Designing a minibinder against demethylrebeccamycin-D-glucose O-methyltransferase

The target is demethylrebeccamycin-D-glucose O-methyltransferase, or possibly one domain of it, and the binder is an 87-residue miniprotein.

Target sequence: MAYIDLMSAIHKSTVRDYLARVNDSEYPKAKAARLCQDWGFDYWDGDRRICYGGYRYMPGRWAPVGQAMIDHYVIKPGDKILDIGCGKGYQLYELTQLCPGVEVYGVDISSYAIENGKEEIRDRLQVCHAKSLPFPDNHFDFVFSLNTLHNLPNYDLDKALREMERVGKKNKYLCVESFRSEEEKVNLLYWQVTCRAFCAPEEWDWWFKQTGYTGDHSFIYFE

Starting binder: MLIKTAEELSRFFAENAKELADILDDIEEKYDPDDSMEKAVKRRLDEFFRKYGADVKVSEEKVFLLFYLTVAKYRKEHGLAKYSYRR

Predicted starting complex, target first:
């Protein structure tokens, strides 16, 4: 288990207007959160003041994350790769373009996202909750989950971490939200409409120890 | 010049990595990550190719892929990398 920041190449700032998020005149945070509870249209493609505001494929935009995964884990054609919380499958699609011949699999709780998944790989994506994965032990050469597991209540987070460990042979990568100070904790609480696990780094380490998660991880901080 | 292959494009981009990183920095400051950002990237890359007299025969999807990979590599090598959220 190691801290490895494979996400660092993508963006120059994590600073947001946190008060504007909370106090939006039409979509204050509580209303936005309620609209996102079904992980449907409003979460992905609704008004930008609610959540994503149009989550569409941008060719190459997140390819650097995929390339970092390939380089670090020595991903090869024929490897089986699972994305837990795949959304519309865009990260998996980038992996297929960067390393032709990888076998991709995606799960997400959002039937809306799966139904609107990247056409080229949509038949590789399925609706599934991370707490109970429909795969055998040690099935995948690489398992990753980005920006997903912190959205689970603790009783499901426990199961999801155990499932992630169970289905992956060795290589696993988890990116979740965290905070290093009271300021960043407040920022996270203000910004995120779906986050349920508000854990400091040492609390995430406790979760990994309790569940037996042996994979790598990194954190997103809201500065 | 004529750029026929991904390898040729990758080399051309690498030779101009700082300029390409500056282009993406400017776009990220001015545009939301939606249709407007993609259109801005397309427009700025067309301007960039025109500036250097480059006639590119590589698919648009591959052009974007190599552009983002080039900028990400430059940012990492120069301690400029930060990660983004899907929002």
């Amino acid at each position: 288990m190691a801290y490895i920041d494979l996400m660092s190449a993508i963006h120059k700032s994590t600073v947001r207007d946190y008060l504007a998020r909370v106090n939006d005149s039409e979509y204050p945070k509580a209303k936005a959160a309620r609209l996102c509870q079904d992980w449907g249209f409003d979460y992905w493609d609704g008004d930008r003041r609610i959540c994503y505001g149009g989550y569409r494929y941008m060719p190459g935009r997140w390819a650097p994350v995929g390339q970092a995964m390939i380089d670090h884990y020595v991903i090869k054609p024929g490897d089986k790769i699972l994305d837990i919380g795949c959304g519309k499958g865009y990260q998996l699609y980038e992996l297929t373009q960067l390393c032709p011949g990888v076998e991709v699999y995606g799960v997400d709780i959002s039937s809306y996202a799966i139904e609107n998944g990247k056409e080229e790989i949509r038949d590789r994506l399925q609706v599934c909750h991370a707490k109970s994965l429909p795969f055998p032990d040690n099935h995948f050469d690489f398992v990753f989950s980005l920006n997903t597991l912190h959205n689970l209540p603790n009783y499901d987070l426990d199961k999801a971490l155990r499932e992630m460990e169970r289905v992956g042979k060795k290589n696993k990568y988890l990116c979740v939200e965290s905070f290093r100070s009271e300021e960043e904790k407040v920022n996270l609480l203000y910004w995120q409409v779906t986050c349920r696990a508000f854990c400091a780094p040492e609390e995430w380490d406790w979760w990994f120890k309790q569940t037996g998660y042996t994979g790598d991880h990194s954190f997103i901080y809201f500065e | 010049m004529l750029i026929k292959t991904a390898e040729e494009l990758s080399r051309f981009f690498a030779e101009n990595a700082k300029e390409l990183a500056d282009i993406l920095d400017d776009i990220e400051e001015k545009y939301d990550p939606d249709d407007s950002m993609e259109k801005a990237v397309k427009r700025r890359l067309d301007e960039f190719f025109r500036k250097y007299g480059a006639d590119v025969k590589v698919s648009e999807e591959k052009v974007f892929l190599l552009f983002y990979l080039t900028v990400a590599k430059y940012r990492k090598e120069h301690g400029l990398a930060k990660y983004s959220y899907r929002r």

The site centres on the target's M58, P59 and G60 loop and the helix bearing R61, A63, P64 and Q67. Around it lie R48, R56, Y93, L98 and residues near the N-terminus. Every structure and binding change here is a computed prediction, not an observation. Mutations are in the binder, and each trial builds on, and is compared with, the best design so far.

Q: Binder loop residue P33 only grazes the target's R48 and M58. What does P33E do?

A: It scores above the starting design and is kept. E33 forms a salt bridge with target R61, probably helping by adding a second acid, alongside binder E28, to that positive charge.

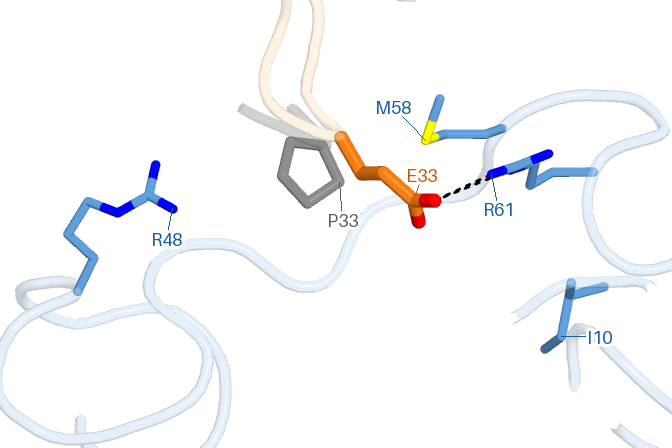
P33E with target I10, R48, M58 and R61; in close-ups the old side chain is gray, the new one orange and the target's residues blue. Here and below, any dashes link polar atoms that lie close in one sampled model; the text goes by what most predictions agree on, which may be fewer bonds.

Q: D35, in the binder's second helix, makes a salt bridge with target R56. How does D35E fare?

A: It scores below the best design so far. E35 finds no lasting partner, the pose shifts, and the bridges from binder E28 and E33 to R61 and from D32 to R48 break. The same charge on a longer side chain apparently does not fit this network.

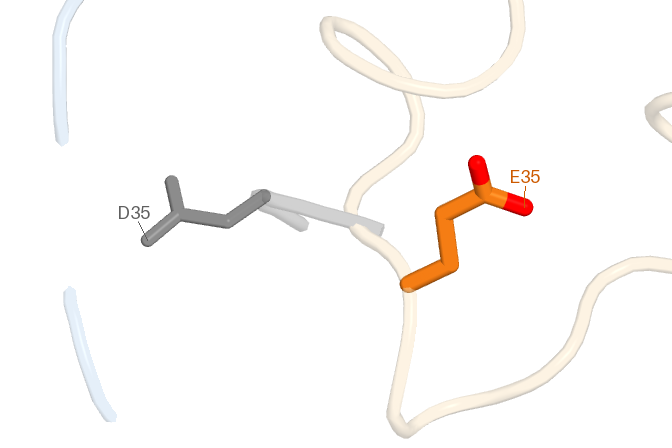
D35E, with the old binder laid onto the new pose and no target residue close enough to draw.

Q: R75, in the binder's third helix, has no stable target contact. What about R75G?

A: The design scores lower. G75 makes no contact either, but the binder moves: its E33 trades target R61 for R48, and its M37 leaves R61. Glycine may loosen the helix.

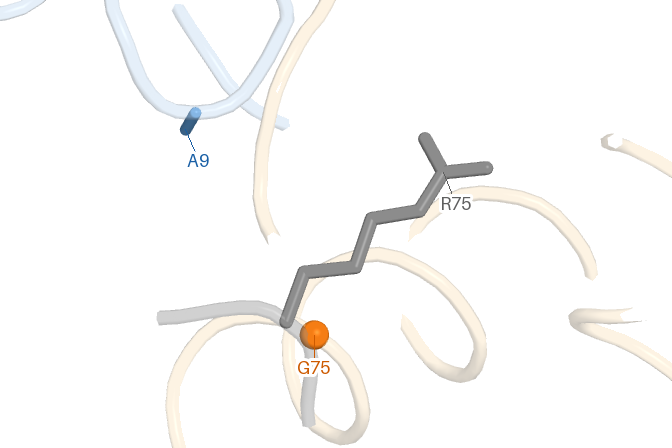
R75G with target A9.

Q: L69, also in the third helix, rests against target A63, P64, Q67 and L98. What follows from L69Q?

A: It scores far below the best design so far. Q69 only skims those residues, suggesting that a polar amide is a poor substitute for leucine on this largely nonpolar patch.

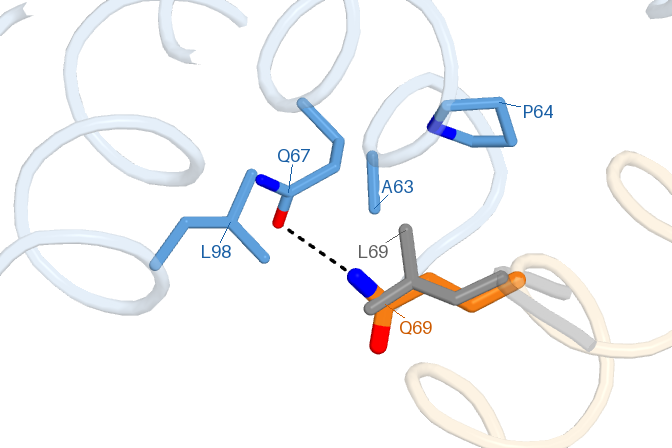
L69Q with target A63, P64, Q67 and L98.

Q: A14, in the binder's first helix, makes no regular contact with the target. Does A14R matter?

A: The two designs score about level, so alanine stays. R14 is equally out of touch with the target.

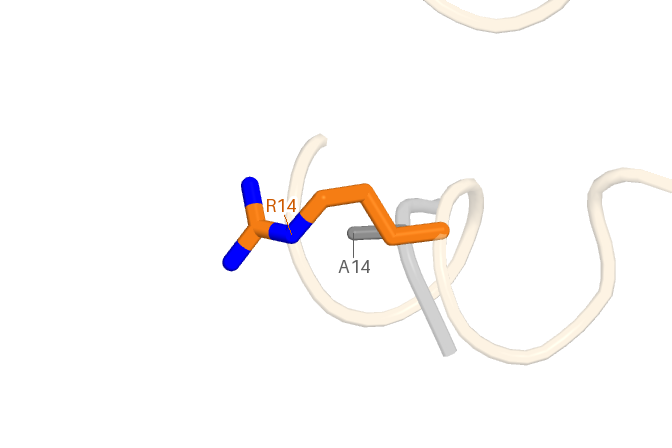
A14R, with no target residue close enough to draw.

Q: E38, in the binder's second helix, brushes target Y57, M58 and P59. What does E38D bring?

A: There is little change, and it is not kept. D38 settles against M58, but the shorter acid offers no apparent advantage.

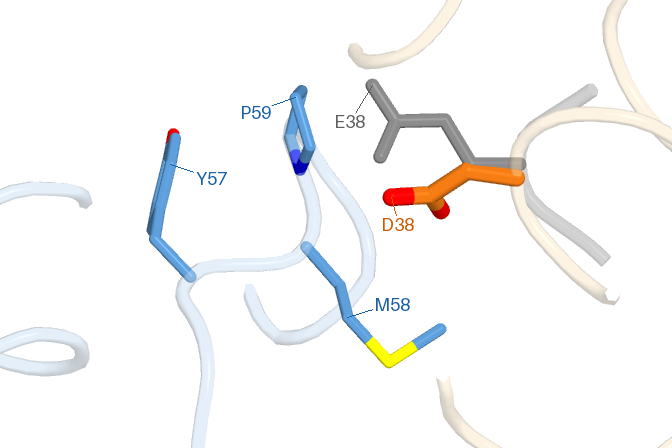
E38D with target Y57, M58 and P59.

Q: The binder's first-helix E15 has no persistent target contact, while its third-helix L65 lies against target A63 and L98. How does E15K/L65A do?

A: The pair scores above the best design so far, and both are carried forward. K15 remains uninvolved, A65 lightly touches target G60 and A63, and binder E38 now meets P59. A smaller residue at 65 may let the helix settle, but neither mutation is tested alone, so neither can claim the gain.

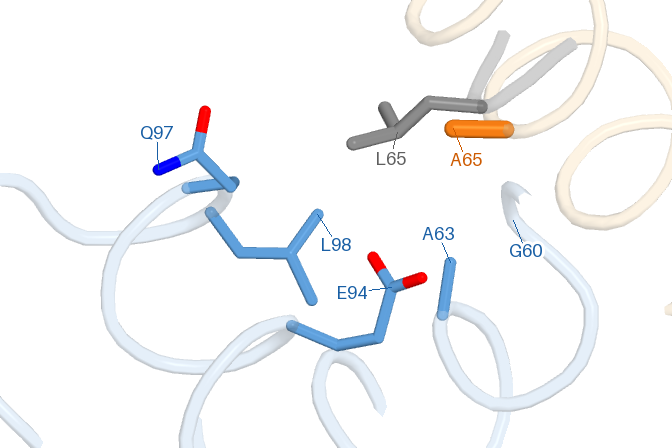
L65A with target G60, A63, E94, Q97 and L98.

Q: E29, in the binder's first helix, makes glancing contact with target K12. What happens with E29T?

A: It scores lower. T29 has no dependable contact, binder E33 switches from target R61 to R48, D34 loses its bridge to R48, and M37 leaves M58. Removing one acid may rearrange how its neighbours pair up.

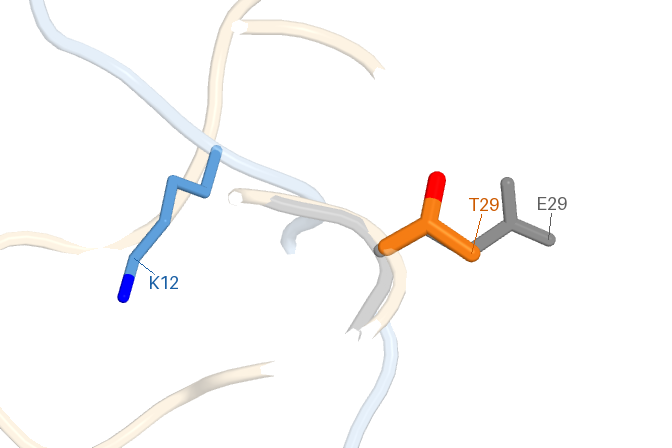
E29T with target K12.

Q: Binder E38 now sits against target P59. What of E38Y?

A: This scores above the best design so far and is adopted. Y38 has the same partner, so contacts alone do not explain the gain. An aromatic ring plausibly suits proline's nonpolar face better than either acid does.

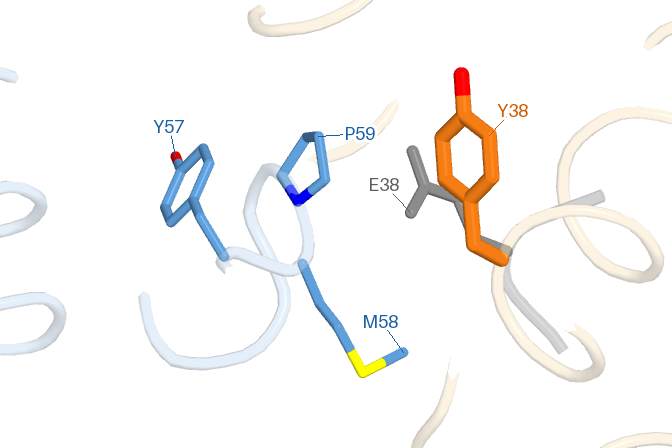
E38Y with target Y57, M58 and P59.

Q: Y83, in the binder's tail, is in faint contact with target D5, S8 and H11. How does Y83R compare?

A: It scores about the same and is set aside. R83 makes a salt bridge with target D5, hydrogen-bonds to Y3 and leans on Y221. The cost of ordering a flexible tail may offset these contacts.

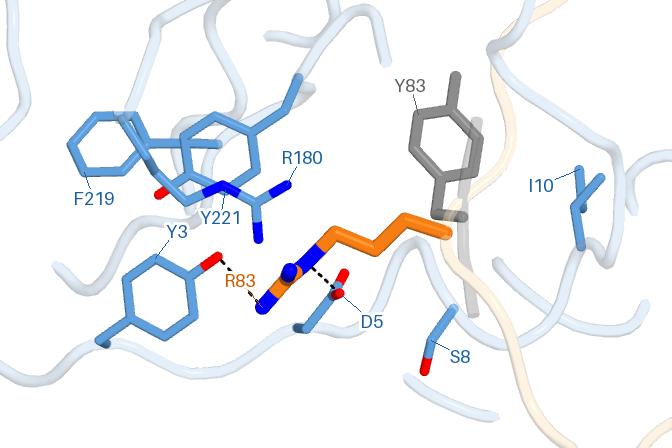
Y83R with target Y3, D5, S8, I10, R180, F219 and Y221.

Q: Binder D35 now only grazes target R56, and the tail's S84 brushes target H11 and T14. What does D35Y/S84Q do?

A: Together they score below the best design so far. Y35 still hardly reaches R56 and Q84 rests on T14, while binder E33 and M37 both lose R61. That loss may be the cause, though it cannot be pinned on either mutation.

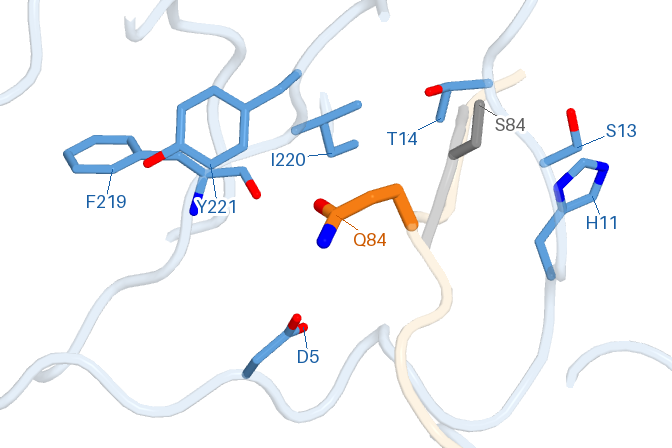
S84Q with target D5, H11, S13, T14, F219, I220 and Y221.

Q: The binder's last residue, R87, lies against target Y52. What comes of R87K?

A: The result is essentially unchanged, and arginine stays. K87 holds no consistent contact, so the one with Y52 seems to contribute little.

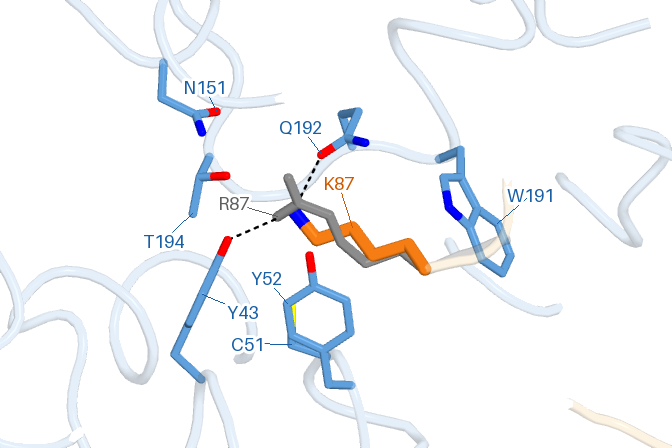
R87K with target Y43, C51, Y52, N151, W191, Q192 and T194.

Q: Y68, in the binder's third helix, covers target G60, R61 and P64. How does Y68G fare?

A: It scores far lower, and the binder can no longer be placed with confidence. Glycine removes a broad packing surface and may also weaken the helix.

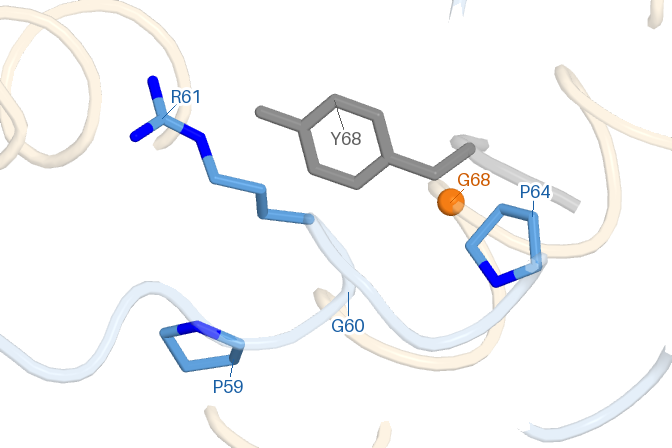
Y68G with target P59, G60, R61 and P64.

Q: Binder A65 lightly touches target G60 and A63, and Y83 skims target D5, S8 and H11. What about A65W/Y83N?

A: The combination scores below the best design so far. W65 spreads over target P59, G60, A63, E94, Q97 and L98, and N83 hydrogen-bonds to E223 and the R180 backbone. But the pose shifts, parting binder E61 from Y93 and L69 from Q67. Tryptophan may be too bulky, although its effect is not isolated.

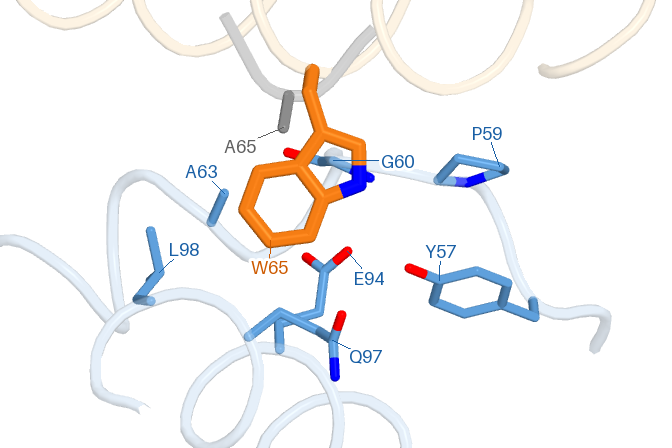
A65W with target Y57, P59, G60, A63, E94, Q97 and L98.

Q: Binder L69 now contacts target A63, P64 and Q67. What does L69V do?

A: Valine scores below leucine, though the drop is smaller than with glutamine. V69 keeps all three partners, but in a shifted pose. Nonpolar character seems to help, with leucine's reach and greater helix preference probably counting too.

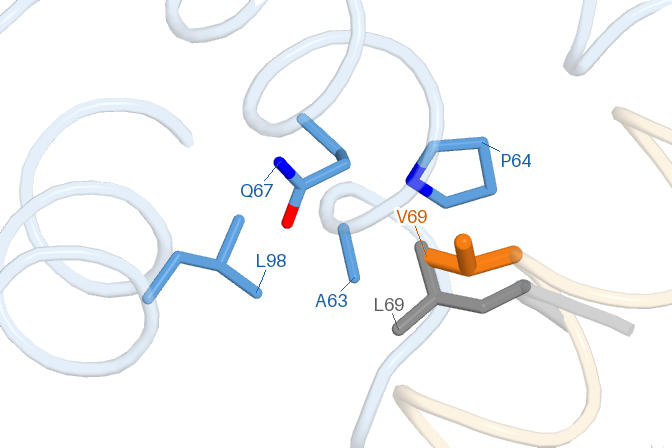
L69V with target A63, P64, Q67 and L98.

Q: Back at binder Y68, lying across target G60, R61 and P64, what happens with Y68I?

A: It scores far below the best design so far. I68 keeps G60 and P64 but misses R61, as do binder E28, E33 and M37, and a new bridge from D34 does not compensate. Together with the glycine result, this suggests the flat ring both packs here and holds R61 in position.

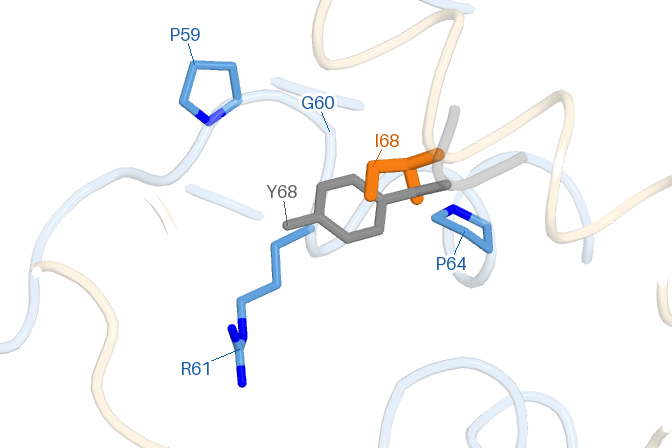
Y68I with target P59, G60, R61 and P64.

Q: F64, in the binder's third helix, sits on target P59. How does F64I compare?

A: Isoleucine scores far below phenylalanine. I64 scarcely reaches P59, binder M37 loses R61, and binder E61 loses Y93. The proline appears to need a broad ring against it.

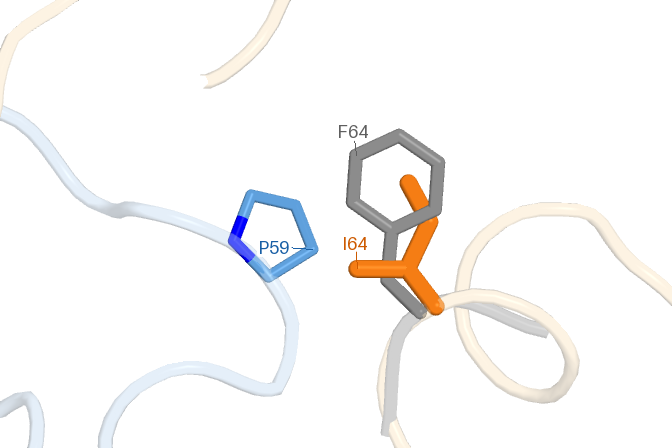
F64I with target P59.

Q: Binder loop residue D34 brushes target M58. What follows from D34N?

A: The design scores lower. N34 hydrogen-bonds to the target's R56 backbone and rests on M58, but binder E33 and M37 let go of R61. The new contacts are probably worth less than those lost.

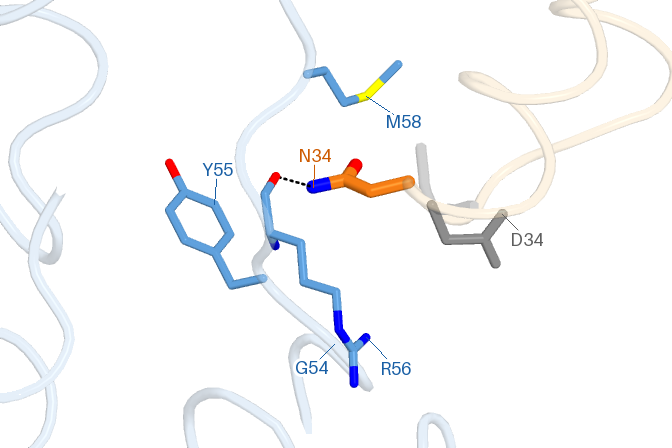
D34N with target G54, Y55, R56 and M58.

The overall best design comes from the ninth trial and carries E15K/P33E/E38Y/L65A. It scores far above the start, with a confidently predicted interface.

Final binder: MLIKTAEELSRFFAKNAKELADILDDIEEKYDEDDSMYKAVKRRLDEFFRKYGADVKVSEEKVFALFYLTVAKYRKEHGLAKYSYRR

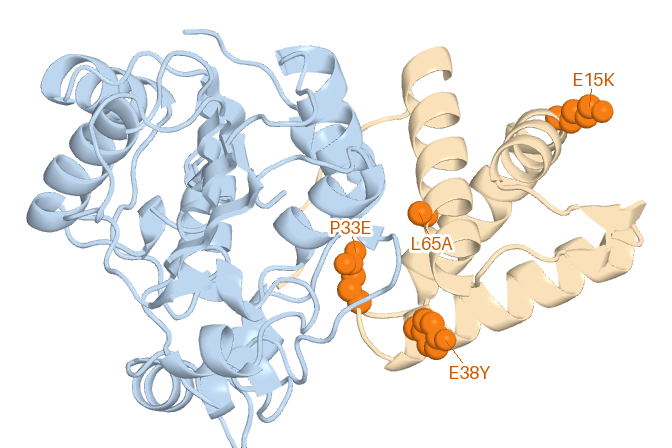
The final complex, with the target pale blue, the binder pale orange and side chains that differ from the start as orange spheres.

The predictions favor a nonpolar core on this target: aromatic rings at binder positions 38 and 64 against target P59, tyrosine at 68 across G60, R61 and P64, and leucine at 69 on A63, P64 and Q67. Alanine at 65 fits the best design, though the evidence for a small residue there comes only from paired mutations.

Around that core they favor acids, with binder E28 and E33 bridging to target R61 and D32 to R48, while binder M37 packs against M58 and R61 and binder E61 hydrogen-bonds to Y93. Every trial that breaks the bridge from E33 to R61 scores lower. The changes to avoid are replacing the rings at 64 and 68, shortening 69 or making it polar, putting glycine in the third helix, and disturbing the acids at 29, 34 and 35. Extra contacts from the tail bring no predicted gain, and new contacts elsewhere do not appear to repay a lost hold on target P59 or R61.